User: The target is a bacterial DUF6362 domain-containing protein: MQTIKQHEIDLILNNGIDHLDNLLAEACETEKMMPSVRVKQRLTHWMDYKTEWTAYGYSKGKSRLPKPTPKQIDRYDLVIEMLSEHCTLEERKLIWAVNHSGAFRDRGPQWSKIGKILHINYRTVKRRYLDALYKLWYTLKPNTQNIEHKVLPMQSNSLNNR
The starting minibinder is: SHGDEEENDRLIDELADILKDLKASATSPEAKQIVDQMEFIALLIFFRIQDHGHVHDPEVQEDVREFYELYDRYLALQ

In silico complex, binder last:
């Protein structure tokens, strides 16, 4: 049973979109703290392509960042699972691009460069990111008649500060 | 360095411009799948540049090669 998984999901539900945003950002930081040998294969799998790919010569060895804690790894694994289970391919690409580009960066995500690659305006990138987070937040709720999924409807303010 | 940042930006712009054209012209499911793969590799290149800071990194250059191999496959379908 995923007792740790349920605890983290309860935290997301109780603390709103802002917590989910922070968790996604932490997951990308955690990934950069890990050895990079398998990152390309994982991201390629998200594209659902059956492309054979070898990792020979792609690894750069150890990260210069601190090693992640066991709890950071647990939260990272949960994030990967949530994105795989509940997000479309386009939502996963967007969420990860945003948070990867912002990881360990004082100025936050590189919204304009992401928009250039995806061929959408940076304001549209931010809006679609928020929409994807809101959708993910809502799918984590129990199937009940509740309005709490909108407890913090203007979470975009904290995203803009990032 | 400053020159590396401009080179990085120039590469990203080049890949993005190609993708814009291919998205506009792709008609078959196979062509669209190749463009989706190319888009993902462009994001991977962006990630590696963020991690390494250098367009000349061997891993970045290998991804660029893969991007252009897919581009050749796309053109062969058209």
């Amino acid at each position: 049973m995923q007792t740790i998984k349920q605890h983290e999901i309860d935290l997301i539900l109780n603390n709103g979109i802002d917590h989910l945003d922070n968790l996604l950002a932490e997951a990308c930081e955690t990934e950069k703290m890990m050895p990079s040998v398998r990152v390309k294969q994982r991201l390629t799998h998200w594209m659902d392509y059956k492309t054979e790919w070898t990792a020979y010569g792609y690894s750069k060895g150890k990260s210069r960042l601190p090693k992640p804690t066991p709890k950071q790894i647990d939260r990272y694994d949960l994030v990967i699972e949530m994105l795989s289970e509940h997000c479309t391919l386009e939502e996963r690409k967007l969420i990860w691009a945003v948070n990867h580009s912002g990881a360990f960066r004082d100025r936050g995500p590189q919204w304009s460069k992401i928009g250039k690659i995806l061929h959408i305006n940076y304001r549209t990138v931010k809006r679609r990111y928020l929409d994807a987070l809101y959708k993910l937040w809502y799918t984590l709720k129990p199937n009940t008649q509740n309005i709490e999924h909108k407890v913090l409807p203007m979470q975009s303010n904290s995203l803009n500060n990032r | 360095s400053h020159g590396d940042e401009e080179e990085n930006d120039r590469l990203i712009d080049e890949l993005a411009d190609i993708l814009k054209d291919l998205k506009a012209s792709a008609t078959s499911p196979e062509a669209k799948q190749i463009v989706d793969q190319m888009e993902f590799i462009a994001l991977l290149i962006f990630f590696r540049i963020q991690d390494h800071g250098h367009v000349h990194d061997p891993e970045v250059q290998e991804d660029v090669r893969e991007f252009y191999e897919l581009y050749d496959r796309y053109l062969a379908l058209q």
Where do they meet?

Advisor: Binder helix 2 lays F40, L43, F46 and F47 against a target surface that includes K93, W96, A97, H100 and I117, while helix 1 runs past the target's K113, K116 and H119. All structures and binding effects here are computed predictions, not measurements.

User: How would you characterise the impact of the binder mutations E7→R, L43→F and Y71→R on the bound state?

Advisor: It is predicted to be stabilised, making this the running best. In helix 2, L43 touches the target's K93 and I117; F43 also reaches A97, I114 and L118. The ring plausibly fills this largely nonpolar patch better. Positions 7 and 71 make no steady contact, though their contribution cannot be excluded.

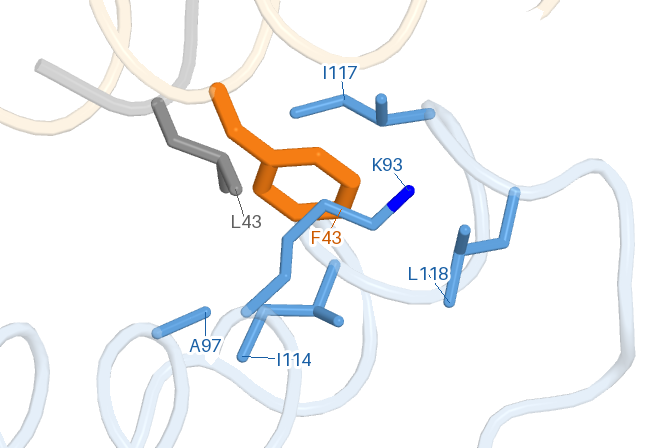
L43→F beside target A97, I114 and L118, with old side chains gray, new ones orange and target residues blue. Dashes in these pictures mark polar contacts in a single prediction; the text goes by what most predictions agree on, which may be fewer bonds.

User: Are D13→S, L44→F and F47→Y deleterious to binding?

Advisor: Yes, severely: the prediction finds no reliable pose. Serine cannot keep D13's salt bridge to target K116, and tyrosine adds a hydroxyl where F47 meets target W96, A97 and H100. Either could hurt, as could extra bulk at 44.

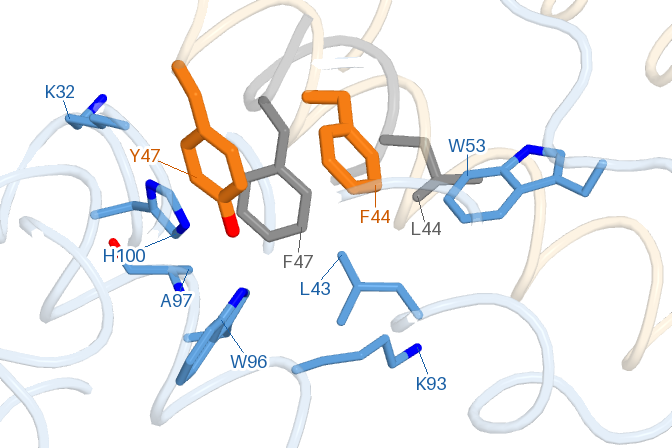
F47→Y and L44→F near target W96, A97 and H100.

User: Relative to the running best, would F43→V, Q50→H and D51→R be expected to raise or lower binding?

Advisor: Lower it sharply, most likely, with no convincing complex. Valine shrinks the large nonpolar side chain at 43, histidine replaces a hydrogen-bond partner of target H100, and arginine puts positive charge where D51 pairs with target K32.

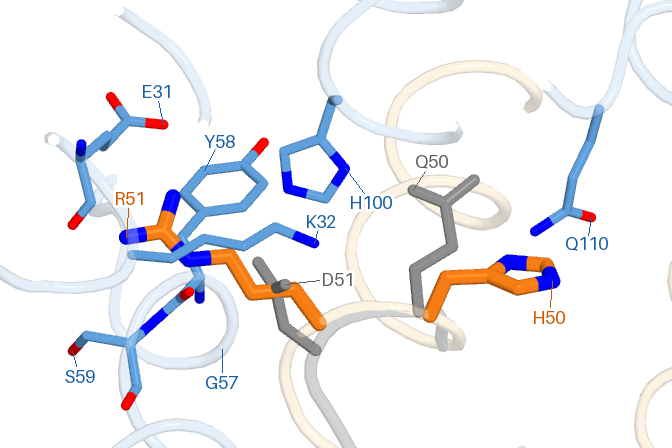
D51→R and Q50→H, overlaid on the earlier pose, near target K32 and H100.

User: Predict the consequence of A16→K, H52→W and E66→W for target engagement.

Advisor: Probably far weaker engagement; the placement becomes uncertain. Only A16, in helix 1, has a steady contact beforehand, with target K116. Lysine there might bring both crowding and charge repulsion.

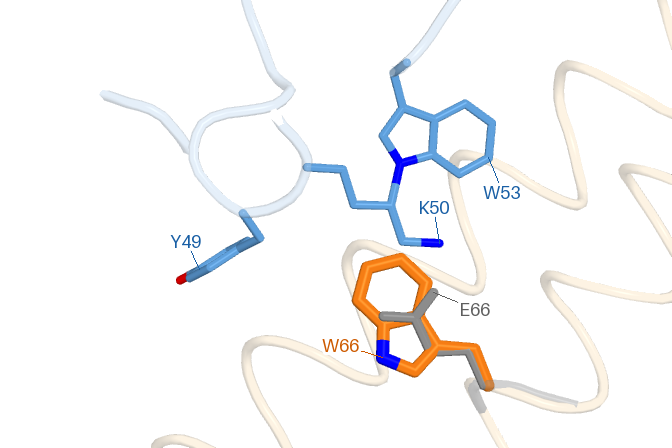
E66→W, overlaid on the earlier pose, near target Y49, K50 and W53.

User: Estimate whether R48→P with E59→G improves, impairs or maintains binding.

Advisor: It likely impairs it greatly, leaving no trustworthy pose. R48 only grazes target T54 and G57, and E59 has no steady partner. The trouble may be the fold: proline disrupts helix 2, and glycine could loosen helix 3.

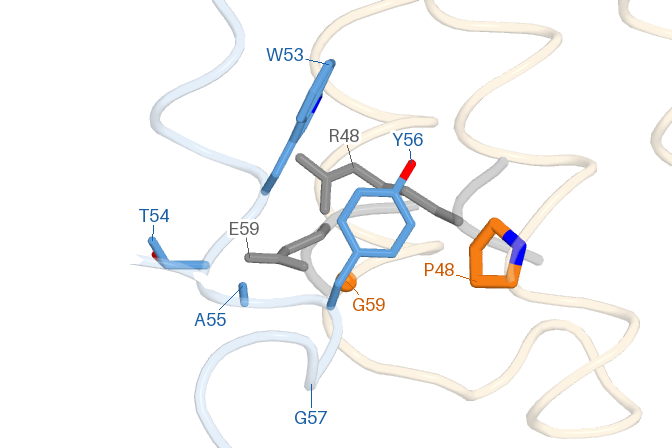
E59→G and R48→P near target T54 and G57.

User: Would K23→F, F40→K and R48→H likely compromise the binder's hold?

Advisor: Yes, the predicted hold weakens and the pose shifts. F23 gains contact with target H119, but K40 gives up F40's packing against target M47 and Y49, and H48 has no steady partner. Charge may suit position 40 poorly.

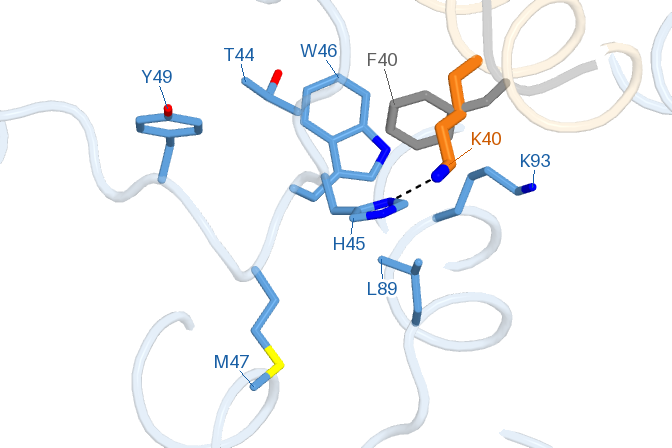
F40→K near target M47 and Y49.

User: What do L44→N, E59→K and D63→S do to the bound state?

Advisor: The prediction is strong destabilisation. N44 gains target W53 as D63's faint contact with it disappears. Elsewhere, binder F46 loses target S101 and I114, and F47 trades target W96 for W53. That disturbed central packing may outweigh the new contacts.

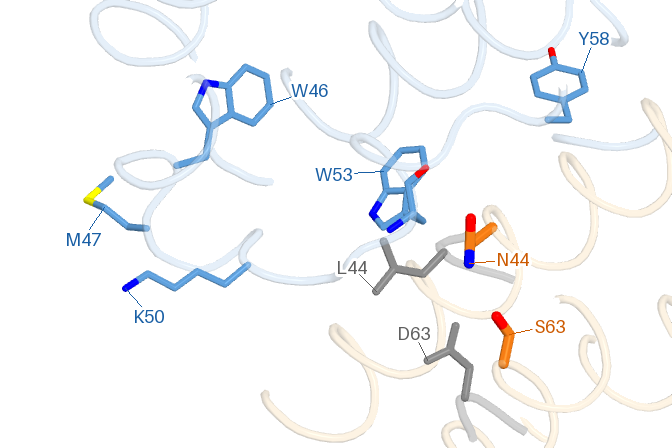
L44→N and D63→S near target W53.

User: Are F40→M and A42→V deleterious?

Advisor: No; they are predicted to be advantageous, and both carry forward. Flexible M40 keeps target Y49 and exchanges M47 for W46. V42 rests against target I117, which alanine hardly reaches, so it may fill a small gap. Binder L19 and K23 also engage target H119. Neither mutation can be credited alone.

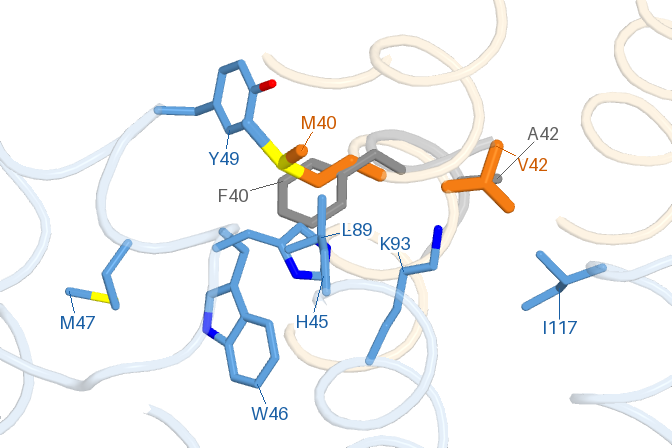
F40→M and A42→V near target W46, Y49 and I117.

User: Would Q50→A, D51→E and E59→R be expected to raise or lower binding?

Advisor: Lower it considerably, most likely. Alanine loses Q50's hydrogen bond to target H100. E51 keeps the negative charge yet loses the salt bridge to target K32, suggesting that length matters too. Binder M40 and L44 also leave target W46.

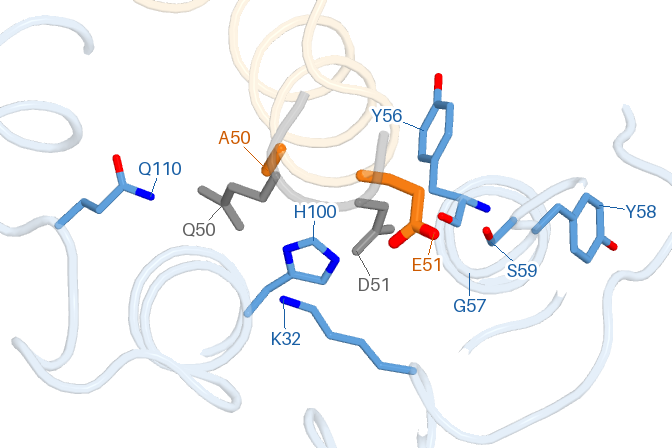
D51→E and Q50→A near target K32 and H100.

User: Predict how K23→L, F43→M and R48→Y affect engagement.

Advisor: Probably weaker engagement. Leucine cannot make K23's hydrogen bond to target H119, and binder A16 loses its backbone bond there too. Y48 drops R48's contact with target W53. M43 keeps the same partners as F43, so the contacts do not implicate it.

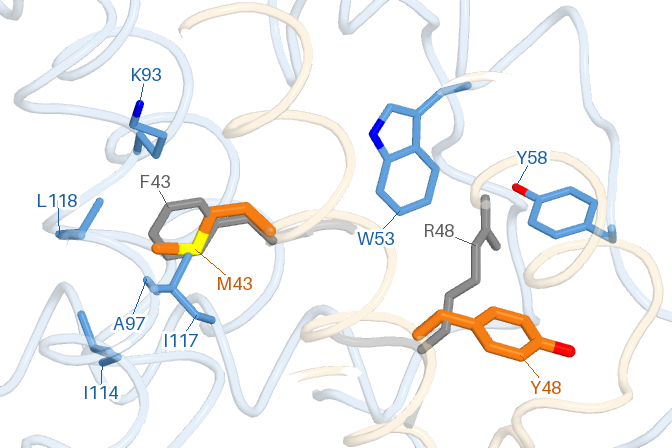
F43→M and R48→Y near target W53, A97 and I117.

User: Does R48→N with E59→I improve, impair or maintain binding?

Advisor: It likely maintains it, and the running best stands. N48 gives up target W53 and merely brushes R42, while I59 loses faint contacts with target T54 and Y58. Those contacts appear dispensable.

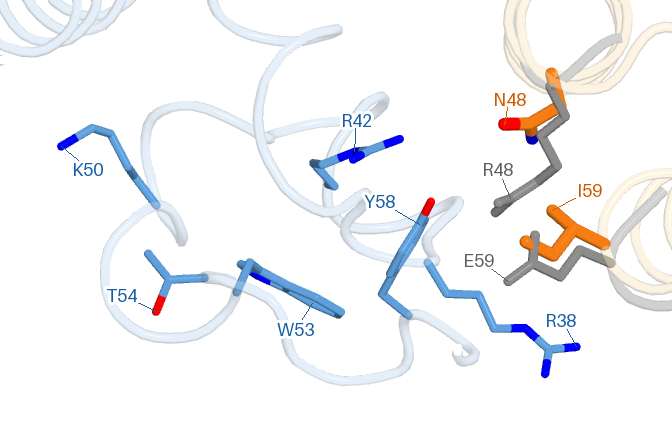
E59→I and R48→N near target R42, W53 and Y58.

User: Would E39→F, L44→A and D63→R compromise the hold?

Advisor: Yes, likely by a wide margin. F39 reaches target I117, L118 and H119 but forfeits the salt bridge to K93. A44 loses target W46 and K50, and R63 switches its salt bridge from target K50 to E52. The pose shifts and binder L19 and K23 leave H119, perhaps displaced by the new ring.

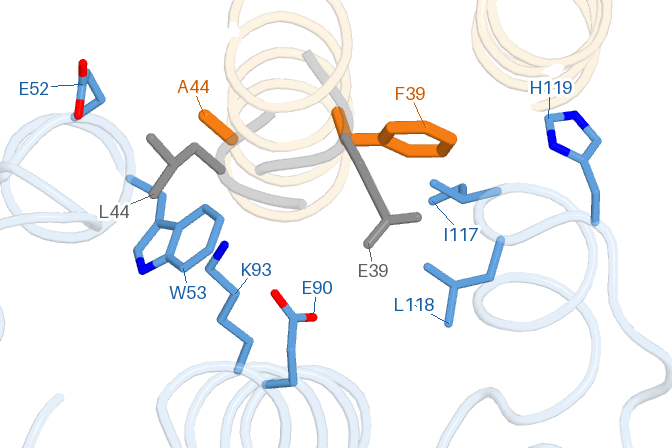
E39→F and L44→A near target W53, K93 and H119.

User: How would you characterise the bound state after I18→V, F46→L and F47→I?

Advisor: It is predicted to be stabilised, and this becomes the running best. L46 retains target Q110, K113 and I117 but loses S101 and I114. I47 keeps target W96 and H100, trading W46 and A97 for Y58 and S101. V18 makes no steady contact. The smaller side chains may let helix 2 settle differently: the pose shifts, and binder D36 gains a salt bridge and backbone hydrogen bond with target K93.

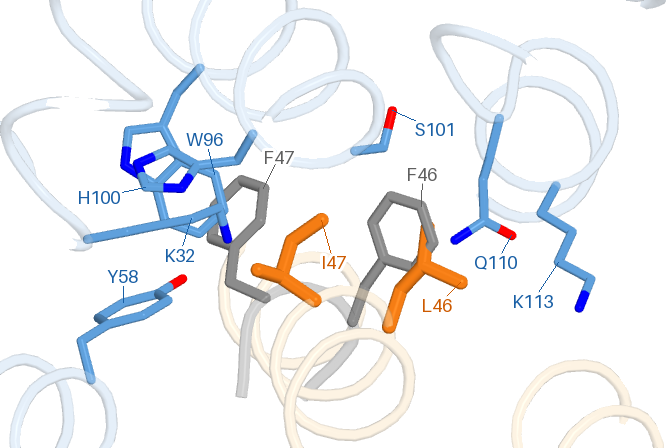
F47→I and F46→L near target W96, H100 and K113.

User: Is D9→N with M40→V deleterious?

Advisor: Yes, according to the prediction. N9 reduces a salt bridge with target K113 to a hydrogen bond. Short, branched V40 seems unable to match methionine's reach to target Y49, K93 and W96. Binder D36 also loses its backbone bond to K93.

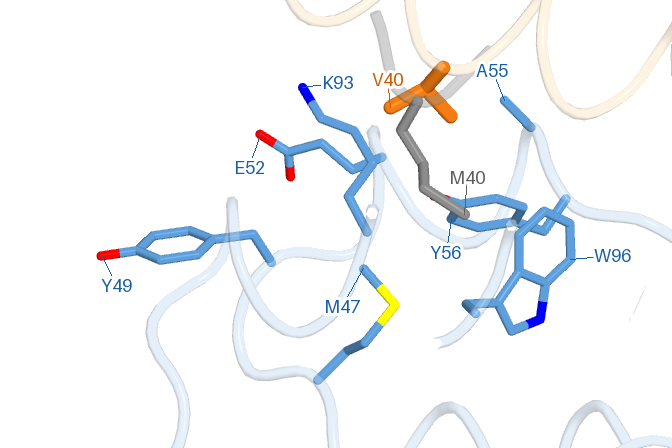
M40→V near target Y49, K93 and W96.

User: Should K23→E, L46→F and E66→Y raise or lower binding?

Advisor: Lower it, most likely. The restored F46 adds target A97, S101 and I114, and Y66 meets target K50. However, E23 loses the hydrogen bond to target H119, the pose shifts, and binder D36 parts from target K93. Broader packing apparently fails to compensate.

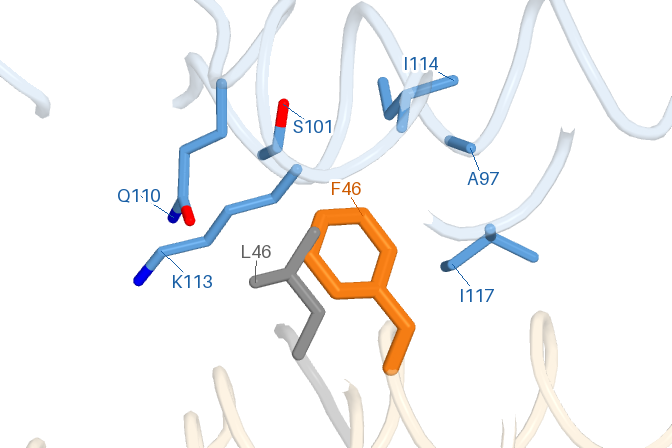
L46→F near target A97, S101 and I114.

User: What do you predict for engagement with A16→Y and R48→I?

Advisor: Probably much weaker engagement, with no dependable pose. A16's backbone hydrogen-bonds to target H119, an approach that tyrosine could obstruct. R48 only skims target G57 and Y58, making position 16 the likelier cause, though this is unproven.

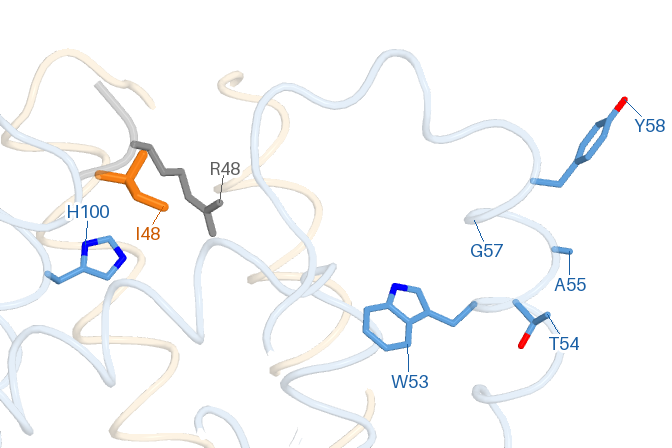
R48→I near target G57 and Y58.

User: Estimate the effect of K20→M and K23→Q on binding.

Advisor: They likely impair it heavily. M20 still lies against target H119, but Q23 loses lysine's hydrogen bond and scarcely reaches it. Farther away, binder I47 loses target Y58, and Q50 its bond to the target H100 backbone. The local changes only partly explain so large a drop.

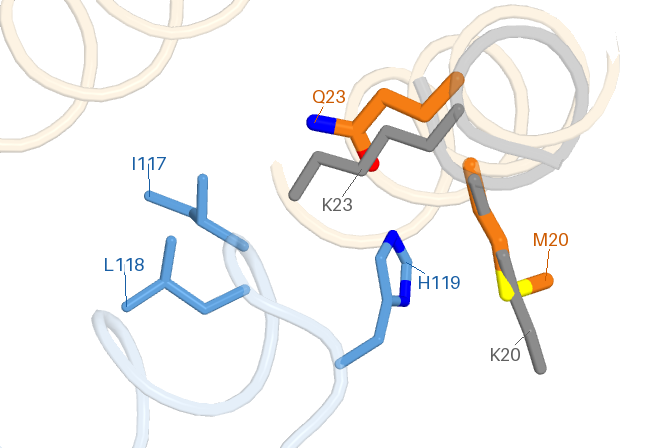
K23→Q and K20→M near target L118 and H119.

User: Which design is best overall?

Advisor: The one carrying E7→R, I18→V, F40→M, A42→V, L43→F, F46→L, F47→I and Y71→R, predicted to bind far better than the start: SHGDEERNDRLIDELADVLKDLKASATSPEAKQIVDQMEMIVFLILIRIQDHGHVHDPEVQEDVREFYELRDRYLALQ

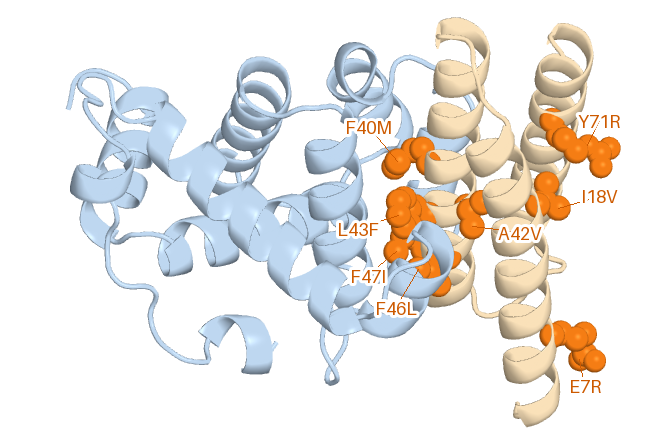
The final complex, with the target pale blue, the binder pale orange and mutated side chains as orange spheres.

User: What does this target want from a binder?

Advisor: The predictions favor a nonpolar face on helix 2: large F43 against target A97, I114 and L118, compact V42 against I117, long M40 against Y49 and W96, and aliphatic L46 and I47 near K113 and H100, respectively.

Around that face, they favor acidic binder residues opposite target lysines: D9 with K113, D13 with K116, D36 and E39 with K93, and D51 with K32. Binder Q50 hydrogen-bonds near target H100, while small A16 and long K23 engage target H119.

They disfavor bulk at binder position 16, lysine or valine at 40, proline in helix 2, and losing those salt bridges or K23's hydrogen bond. Since every step combines mutations, each preference remains an inference.